Biochemist: The target is a bacterial L-fuculose phosphate aldolase: MPVDLAPREDLIALGRLAGRRGFLWGTGGNLSVRRSEAHFLITERGTTLDQLDAQNLVLCPLRGGPGEPPEASSEIQLHRHIYQRRPDVRCIIHLSPLYTTMVSCTDLELPTDLVPETALYLGQIARVPYIQPGTDELGRAVAEALGDDRYVVIMTNHGAVTVGDSSLTAFRRMETLEFLCRMVVMARAAGLTLRGMGPEAVEALRRSVYGAGN

The starting design is a 93-residue minibinder: GRPDIEGMTPWELLDRAVDRIDEHLRRAREILASGSDEDFAALDRAIEESAAERRAILAALERESPSFYRQLKRLYAFFQEERRASRRRRRRR

Backbone model:
């Protein structure tokens, strides 16, 4: 599923998809795509993400400087820090789906080896402590937590960020994260013990998908 | 030459302007890494040749969308600062 839509159409479609999956509430959340080495496109503050149009999207220089565009999402620094660190990232999704947000308010562990999809799409899930939304500090912490090779960060008492080399990949990660969080919360509520595939099975799975045979 | 912007929406105008900025900045970075003084002169001429387009886009947005006009003004200011920084780096080479 290549990302071959124009950047504005790509974000519009992504917001509608997030709405269809029930990941939106209020005006929370923000989405962006990298447009070039010099610019990215981000949602306007105060927008309803499943009602975006081309005019609700703001072009921002990657390098930044004084006087950030006042129209852009208040979380712009979060997106900028990630794009600056990760040239491989083309799309960033920040949303607060119910179960993911619930987990962000707990110390529940998230085993990713419960099913093949959670093992393949999520990788090592990072967490950052509560940091005030809209601050440069939050953006720096999230980018550091993603490092060079992670794709998912849970922000304590806030929600999550997923990244991808396409909007589809970033969204699949958000979707899979919410699925995992729901499994963990529901298993805890039901008194069930979840058992994962184990590290040997995960390694074999990853080799069969990413590394085996080239 | 005469800019080909007739009938474009405000967001199309903004995107067109940013595409030009991105191309020039990309070329400048490449030339700084491995290019010559003649490569920089050619880039400077290309930037000057696009000046009529930049003015036309800005004038159209000023009439049609105050919000996009302000966005473009900020993007052009950023672009001019990048040009000044690039010239300083060239002089230090």

Where do they meet?

Structural biologist: Binder helix 1 lies across the target's R8, the stretch from R35 to H39, and L59. Helix 3 reaches target Q55, P61, R63, P69 and E71. Every structure and outcome here is computed rather than measured, with effects drawn from comparing predicted interfaces.

Biochemist: Call the best design so far the parent sequence. Does V18A+D19S+R74L strengthen its hold?

Structural biologist: No, predicted binding gets weaker. In helix 1, alanine loses most of V18's packing against target R35, H39 and L59, and serine reduces D19's salt bridge with R35 to a hydrogen bond. In helix 3, L74 still meets target P69 but cannot pair with E71. Binder D15 also loses target R8, and new contacts elsewhere apparently don't compensate.

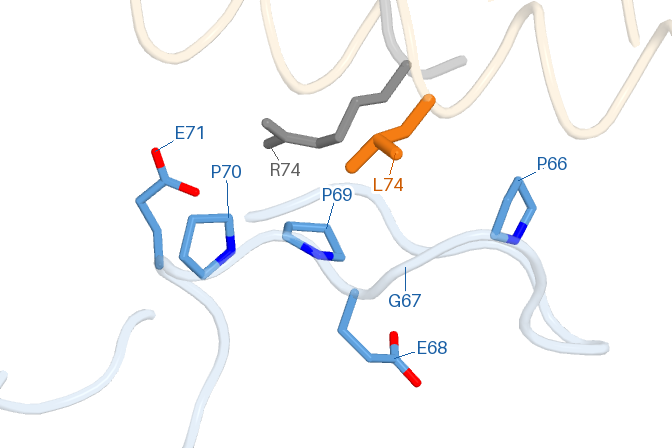
R74L near target P69 and E71, with the old side chain gray, the new one orange and target residues blue. The close-ups each come from a single predicted structure, whose polar contacts are dashed; the text goes by what most predictions agree on, which may be fewer bonds.

Biochemist: How does Q71R fare against the parent sequence?

Structural biologist: Far worse, with no reliable placement predicted. Binder Q71, in helix 3, only grazes target V58, L59 and E71. Arginine might seem suited to that glutamate, but perhaps there is too little room.

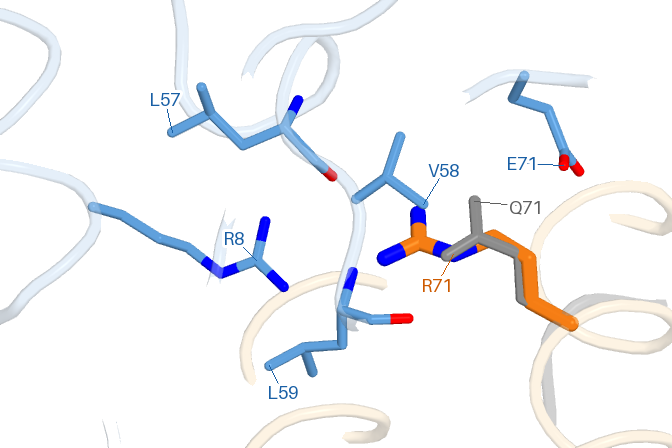
Q71R laid onto the parent's pose, near target V58, L59 and E71.

Biochemist: After L14I+D15N+D19E, how well does it bind?

Structural biologist: Much less well, the prediction suggests, and its position becomes uncertain. In the parent's helix 1, L14 rests against target L59, while D15 and D19 pair with target R8 and R35. These conservative edits alter branching, charge and reach together, so none can be singled out.

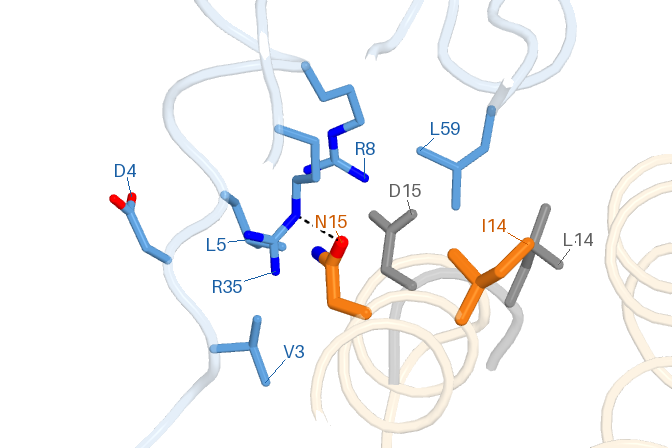
D15N and L14I near target R8, R35 and L59.

Biochemist: Is D15L+D19L+F78D a favourable change?

Structural biologist: No, it is predicted to be very unfavourable, leaving no convincing complex. The leucines cannot form the aspartates' salt bridges, and D78 puts a charge where helix 3's phenylalanine lies against target P61 and R63. Either could be costly.

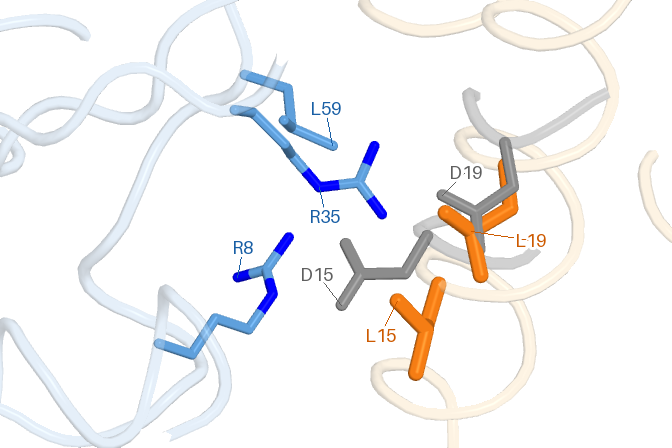
D15L and D19L laid onto the parent's pose, near target R8, R35 and L59.

Biochemist: What consequence does R29V have?

Structural biologist: Computed binding becomes far weaker, with no settled arrangement. Binder R29, in helix 1, forms a salt bridge with target E37. Valine lacks the charge and suits helices less well, and both may matter.

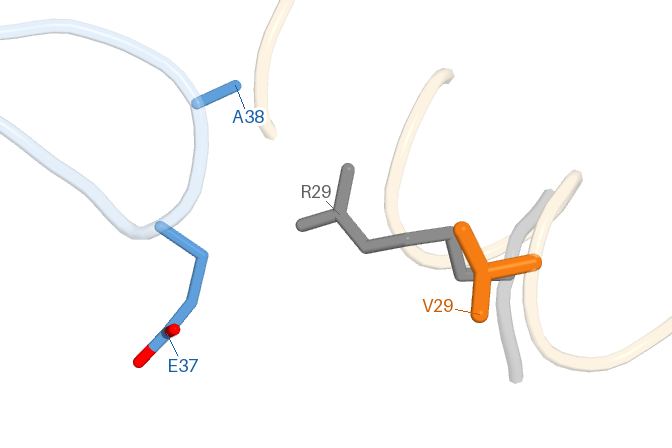
R29V near target E37 and A38.

Biochemist: Is D22E+E82I worth it?

Structural biologist: Probably not; binding is predicted to fall sharply, and the mutant cannot be placed reliably. D22 in helix 1 pairs with target R35 and hydrogen-bonds to S36 and H39, while E82 in helix 3 pairs with target R63. Lengthening one acid and removing the other may unsettle both helices' contacts.

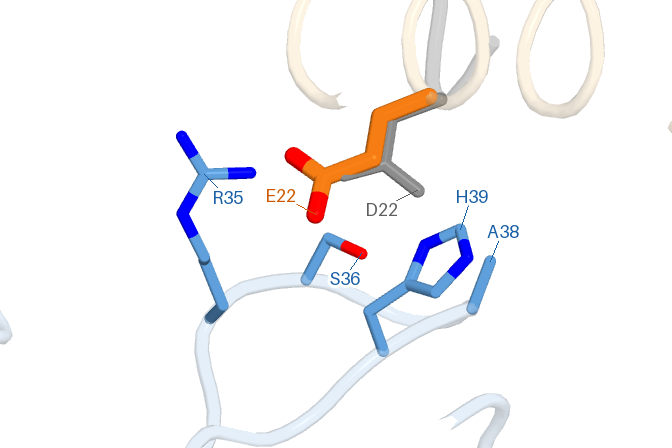
D22E laid onto the parent's pose, near target R35, S36 and H39.

Biochemist: Does P3A+F78I strengthen the binder's hold?

Structural biologist: Yes, it strengthens predicted binding and becomes the parent sequence. The smaller I78 keeps the packing against target P61 but leaves R63, and binder I21 now meets target H39. Position 3, in a loop, has no lasting contact either way. Isoleucine may let the helices seat better, though neither edit is tried alone.

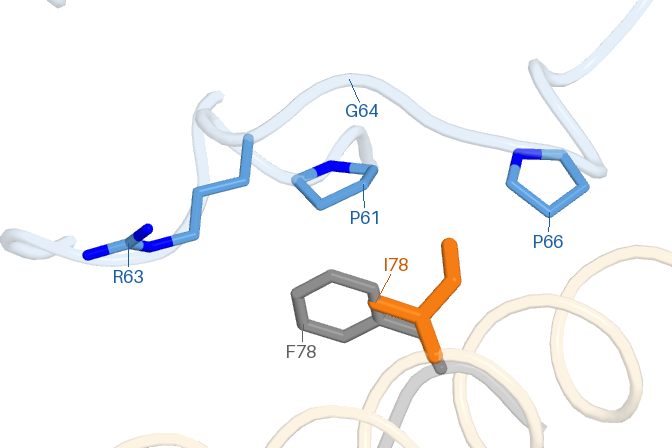
F78I near target P61 and R63.

Biochemist: How does D22N compare with this parent sequence?

Structural biologist: It fares far worse, with no dependable complex predicted. Binder D22 sits against target S36 and H39 and hydrogen-bonds to both. Asparagine is nearly the same size, which suggests that the charge, or having both oxygens available to accept hydrogen bonds, matters here.

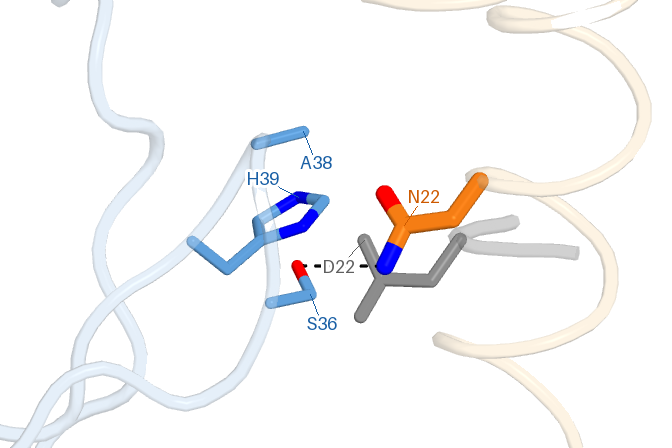
D22N near target S36, A38 and H39.

Biochemist: How well does it bind after E82L?

Structural biologist: Far less well in the prediction, which finds no clear placement. Binder E82 lies along target R63 and forms a salt bridge with it. Leucine could offer packing but no charge, so the pairing probably matters, consistent with the mutant containing E82I.

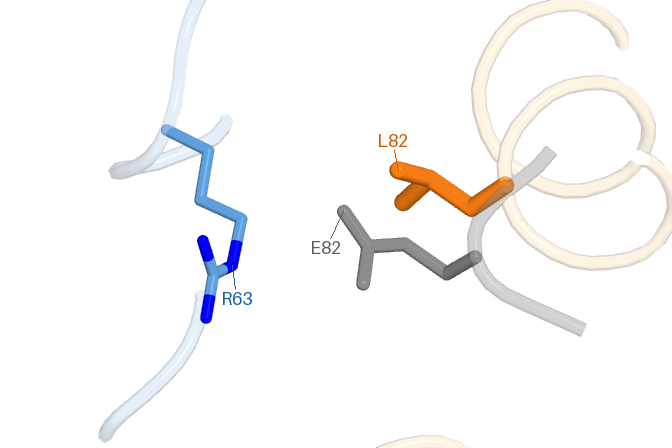
E82L near target R63.

Biochemist: Would F68A be favourable?

Structural biologist: Yes, it is predicted to be favourable, and it joins the parent sequence. Alanine gives up the ring's contact with target Q55. Further along helix 3, however, Q71 now meets target V58 and hydrogen-bonds to the backbone of L59, and binder L75 also reaches L59. Removing bulk may let the helix settle against that strand.

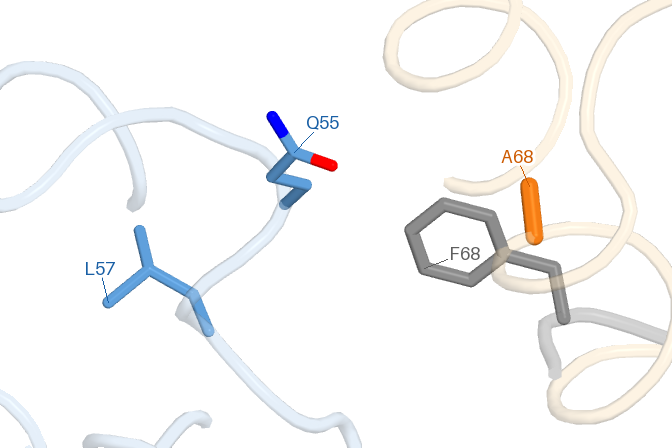
F68A near target Q55 and L57.

Biochemist: What does D15H+D22E do to binding?

Structural biologist: Modelled binding becomes much weaker. Histidine touches target V3, R35 and L59 and hydrogen-bonds to R35, but forfeits D15's salt bridges with R8 and R35. E22 keeps the hydrogen bonds to target S36 and H39 and pairs with R35. Meanwhile, binder V18 and L75 lose target L59, so the larger side chains may gain contacts at the expense of central packing.

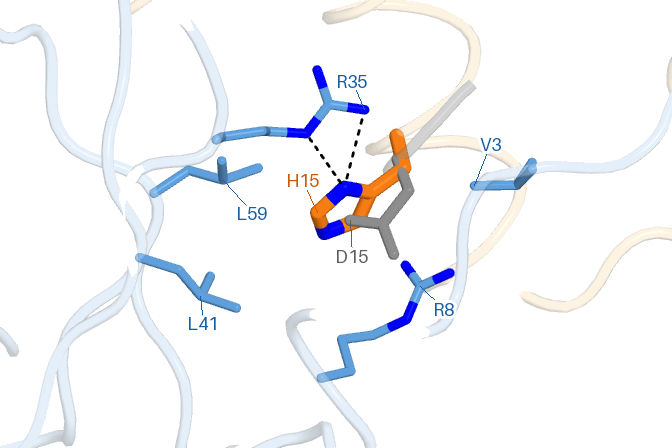
D15H near target V3, R8, R35 and L59.

Biochemist: And R90F, is that worth making?

Structural biologist: Not for binding; little change is expected, and the parent sequence stays. Position 90 lies late in helix 3, where neither side chain keeps contact with the target.

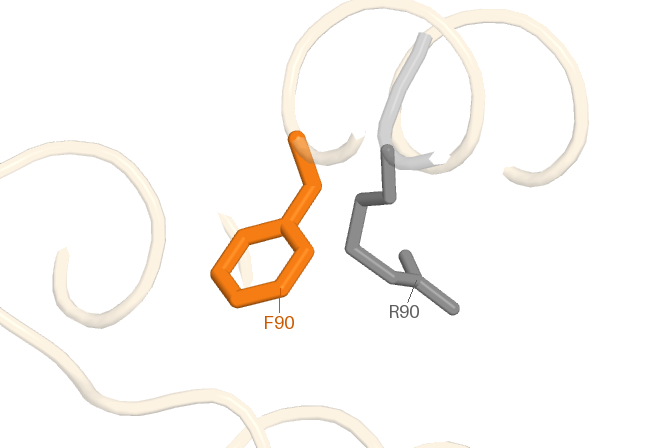
R90F, with no target residue close enough to draw.

Biochemist: Does L14D tighten the hold?

Structural biologist: No, predicted binding gets far weaker, and the binder has no definite position. Its L14 makes a hydrophobic contact with target L59. Aspartate there would probably shed water without finding a good partner for its charge.

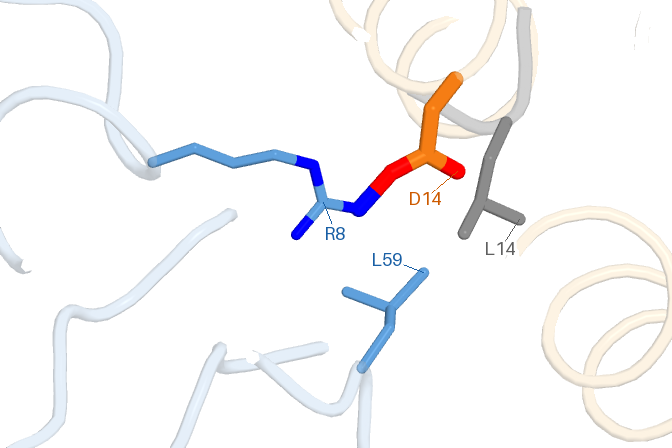
L14D near target R8 and L59.

Biochemist: How does the W11H+L14M mutant fare?

Structural biologist: Far worse than the parent sequence, by prediction. In helix 1, H11 keeps tryptophan's contacts with target R8 and A54 but loses Q55, while M14 still meets target L59. In helix 3, Q71 and L75 lose their hydrogen bond and packing with L59. The smaller ring, the more flexible methionine or both may shift how the binder sits.

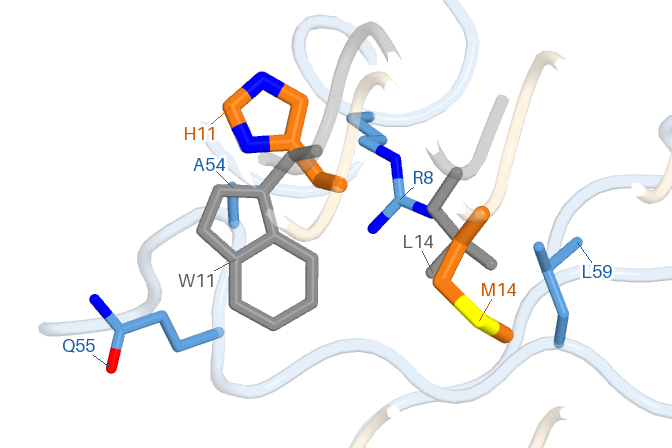
W11H and L14M near target R8, A54, Q55 and L59.

Biochemist: After I21P+P66A+Q80D, how well does it bind?

Structural biologist: Probably better than before, according to the prediction, so these edits are kept. Binder I21 only brushes target H39, and none of the new residues holds a contact. Binder D15 gains packing against target R35, D22 trades target S36 for A38, and R29 leaves target E37 to lie near the like-charged R63. Adding a proline to helix 1 and removing one from helix 3 may reshape them, but the contacts don't clearly explain the gain.

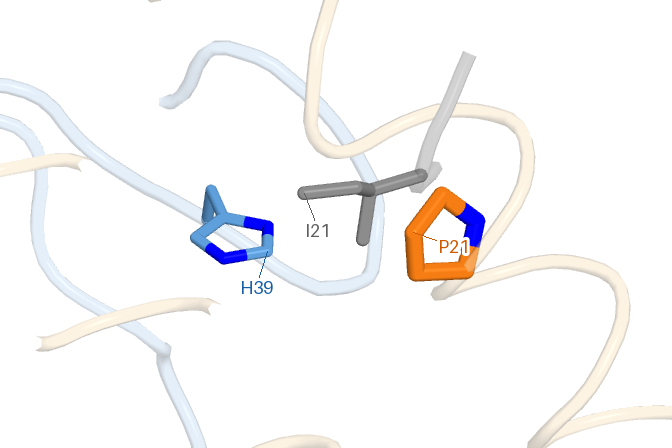
I21P near target H39.

Biochemist: Which design is best overall?

Structural biologist: The one carrying P3A+I21P+P66A+F68A+F78I+Q80D, which has a confidently modelled interface and is predicted to bind far better than the start: GRADIEGMTPWELLDRAVDRPDEHLRRAREILASGSDEDFAALDRAIEESAAERRAILAALERESASAYRQLKRLYAIFDEERRASRRRRRRR

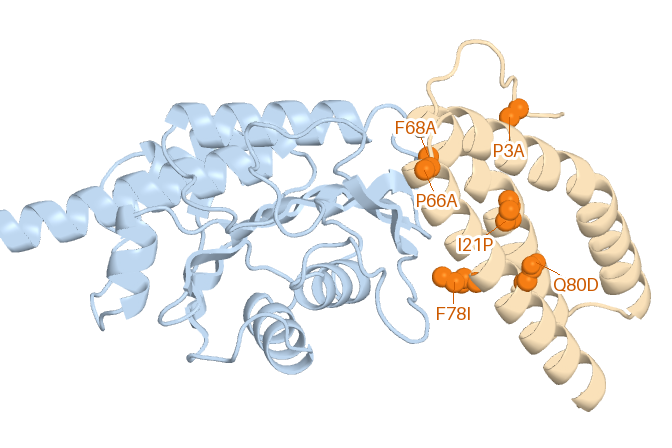
The final complex, with the target pale blue, the binder pale orange and side chains that differ from the start as orange spheres.

Biochemist: So what does this target want from a binder?

Structural biologist: The predictions favour a hydrophobic centre surrounded by complementary charges. Binder L14, V18 and L75 cover target L59, the large ring of W11 lies against target R8, A54 and Q55, and Q71 hydrogen-bonds to the target's backbone. Binder acids D15, D19 and E82 pair with target R8, R35 and R63 respectively, and position 22 prefers aspartate beside target H39. Binder R26 and R74 pair with target E37 and E71. Alanine is favoured over phenylalanine at binder position 68, and isoleucine is accommodated at 78.

The single edits argue against an acid at binder position 14, arginine at 71, valine at 29, and neutralising D22 or E82. Keeping W11, D15, V18, D19 and R74 also looks prudent, though that evidence comes only from combined edits.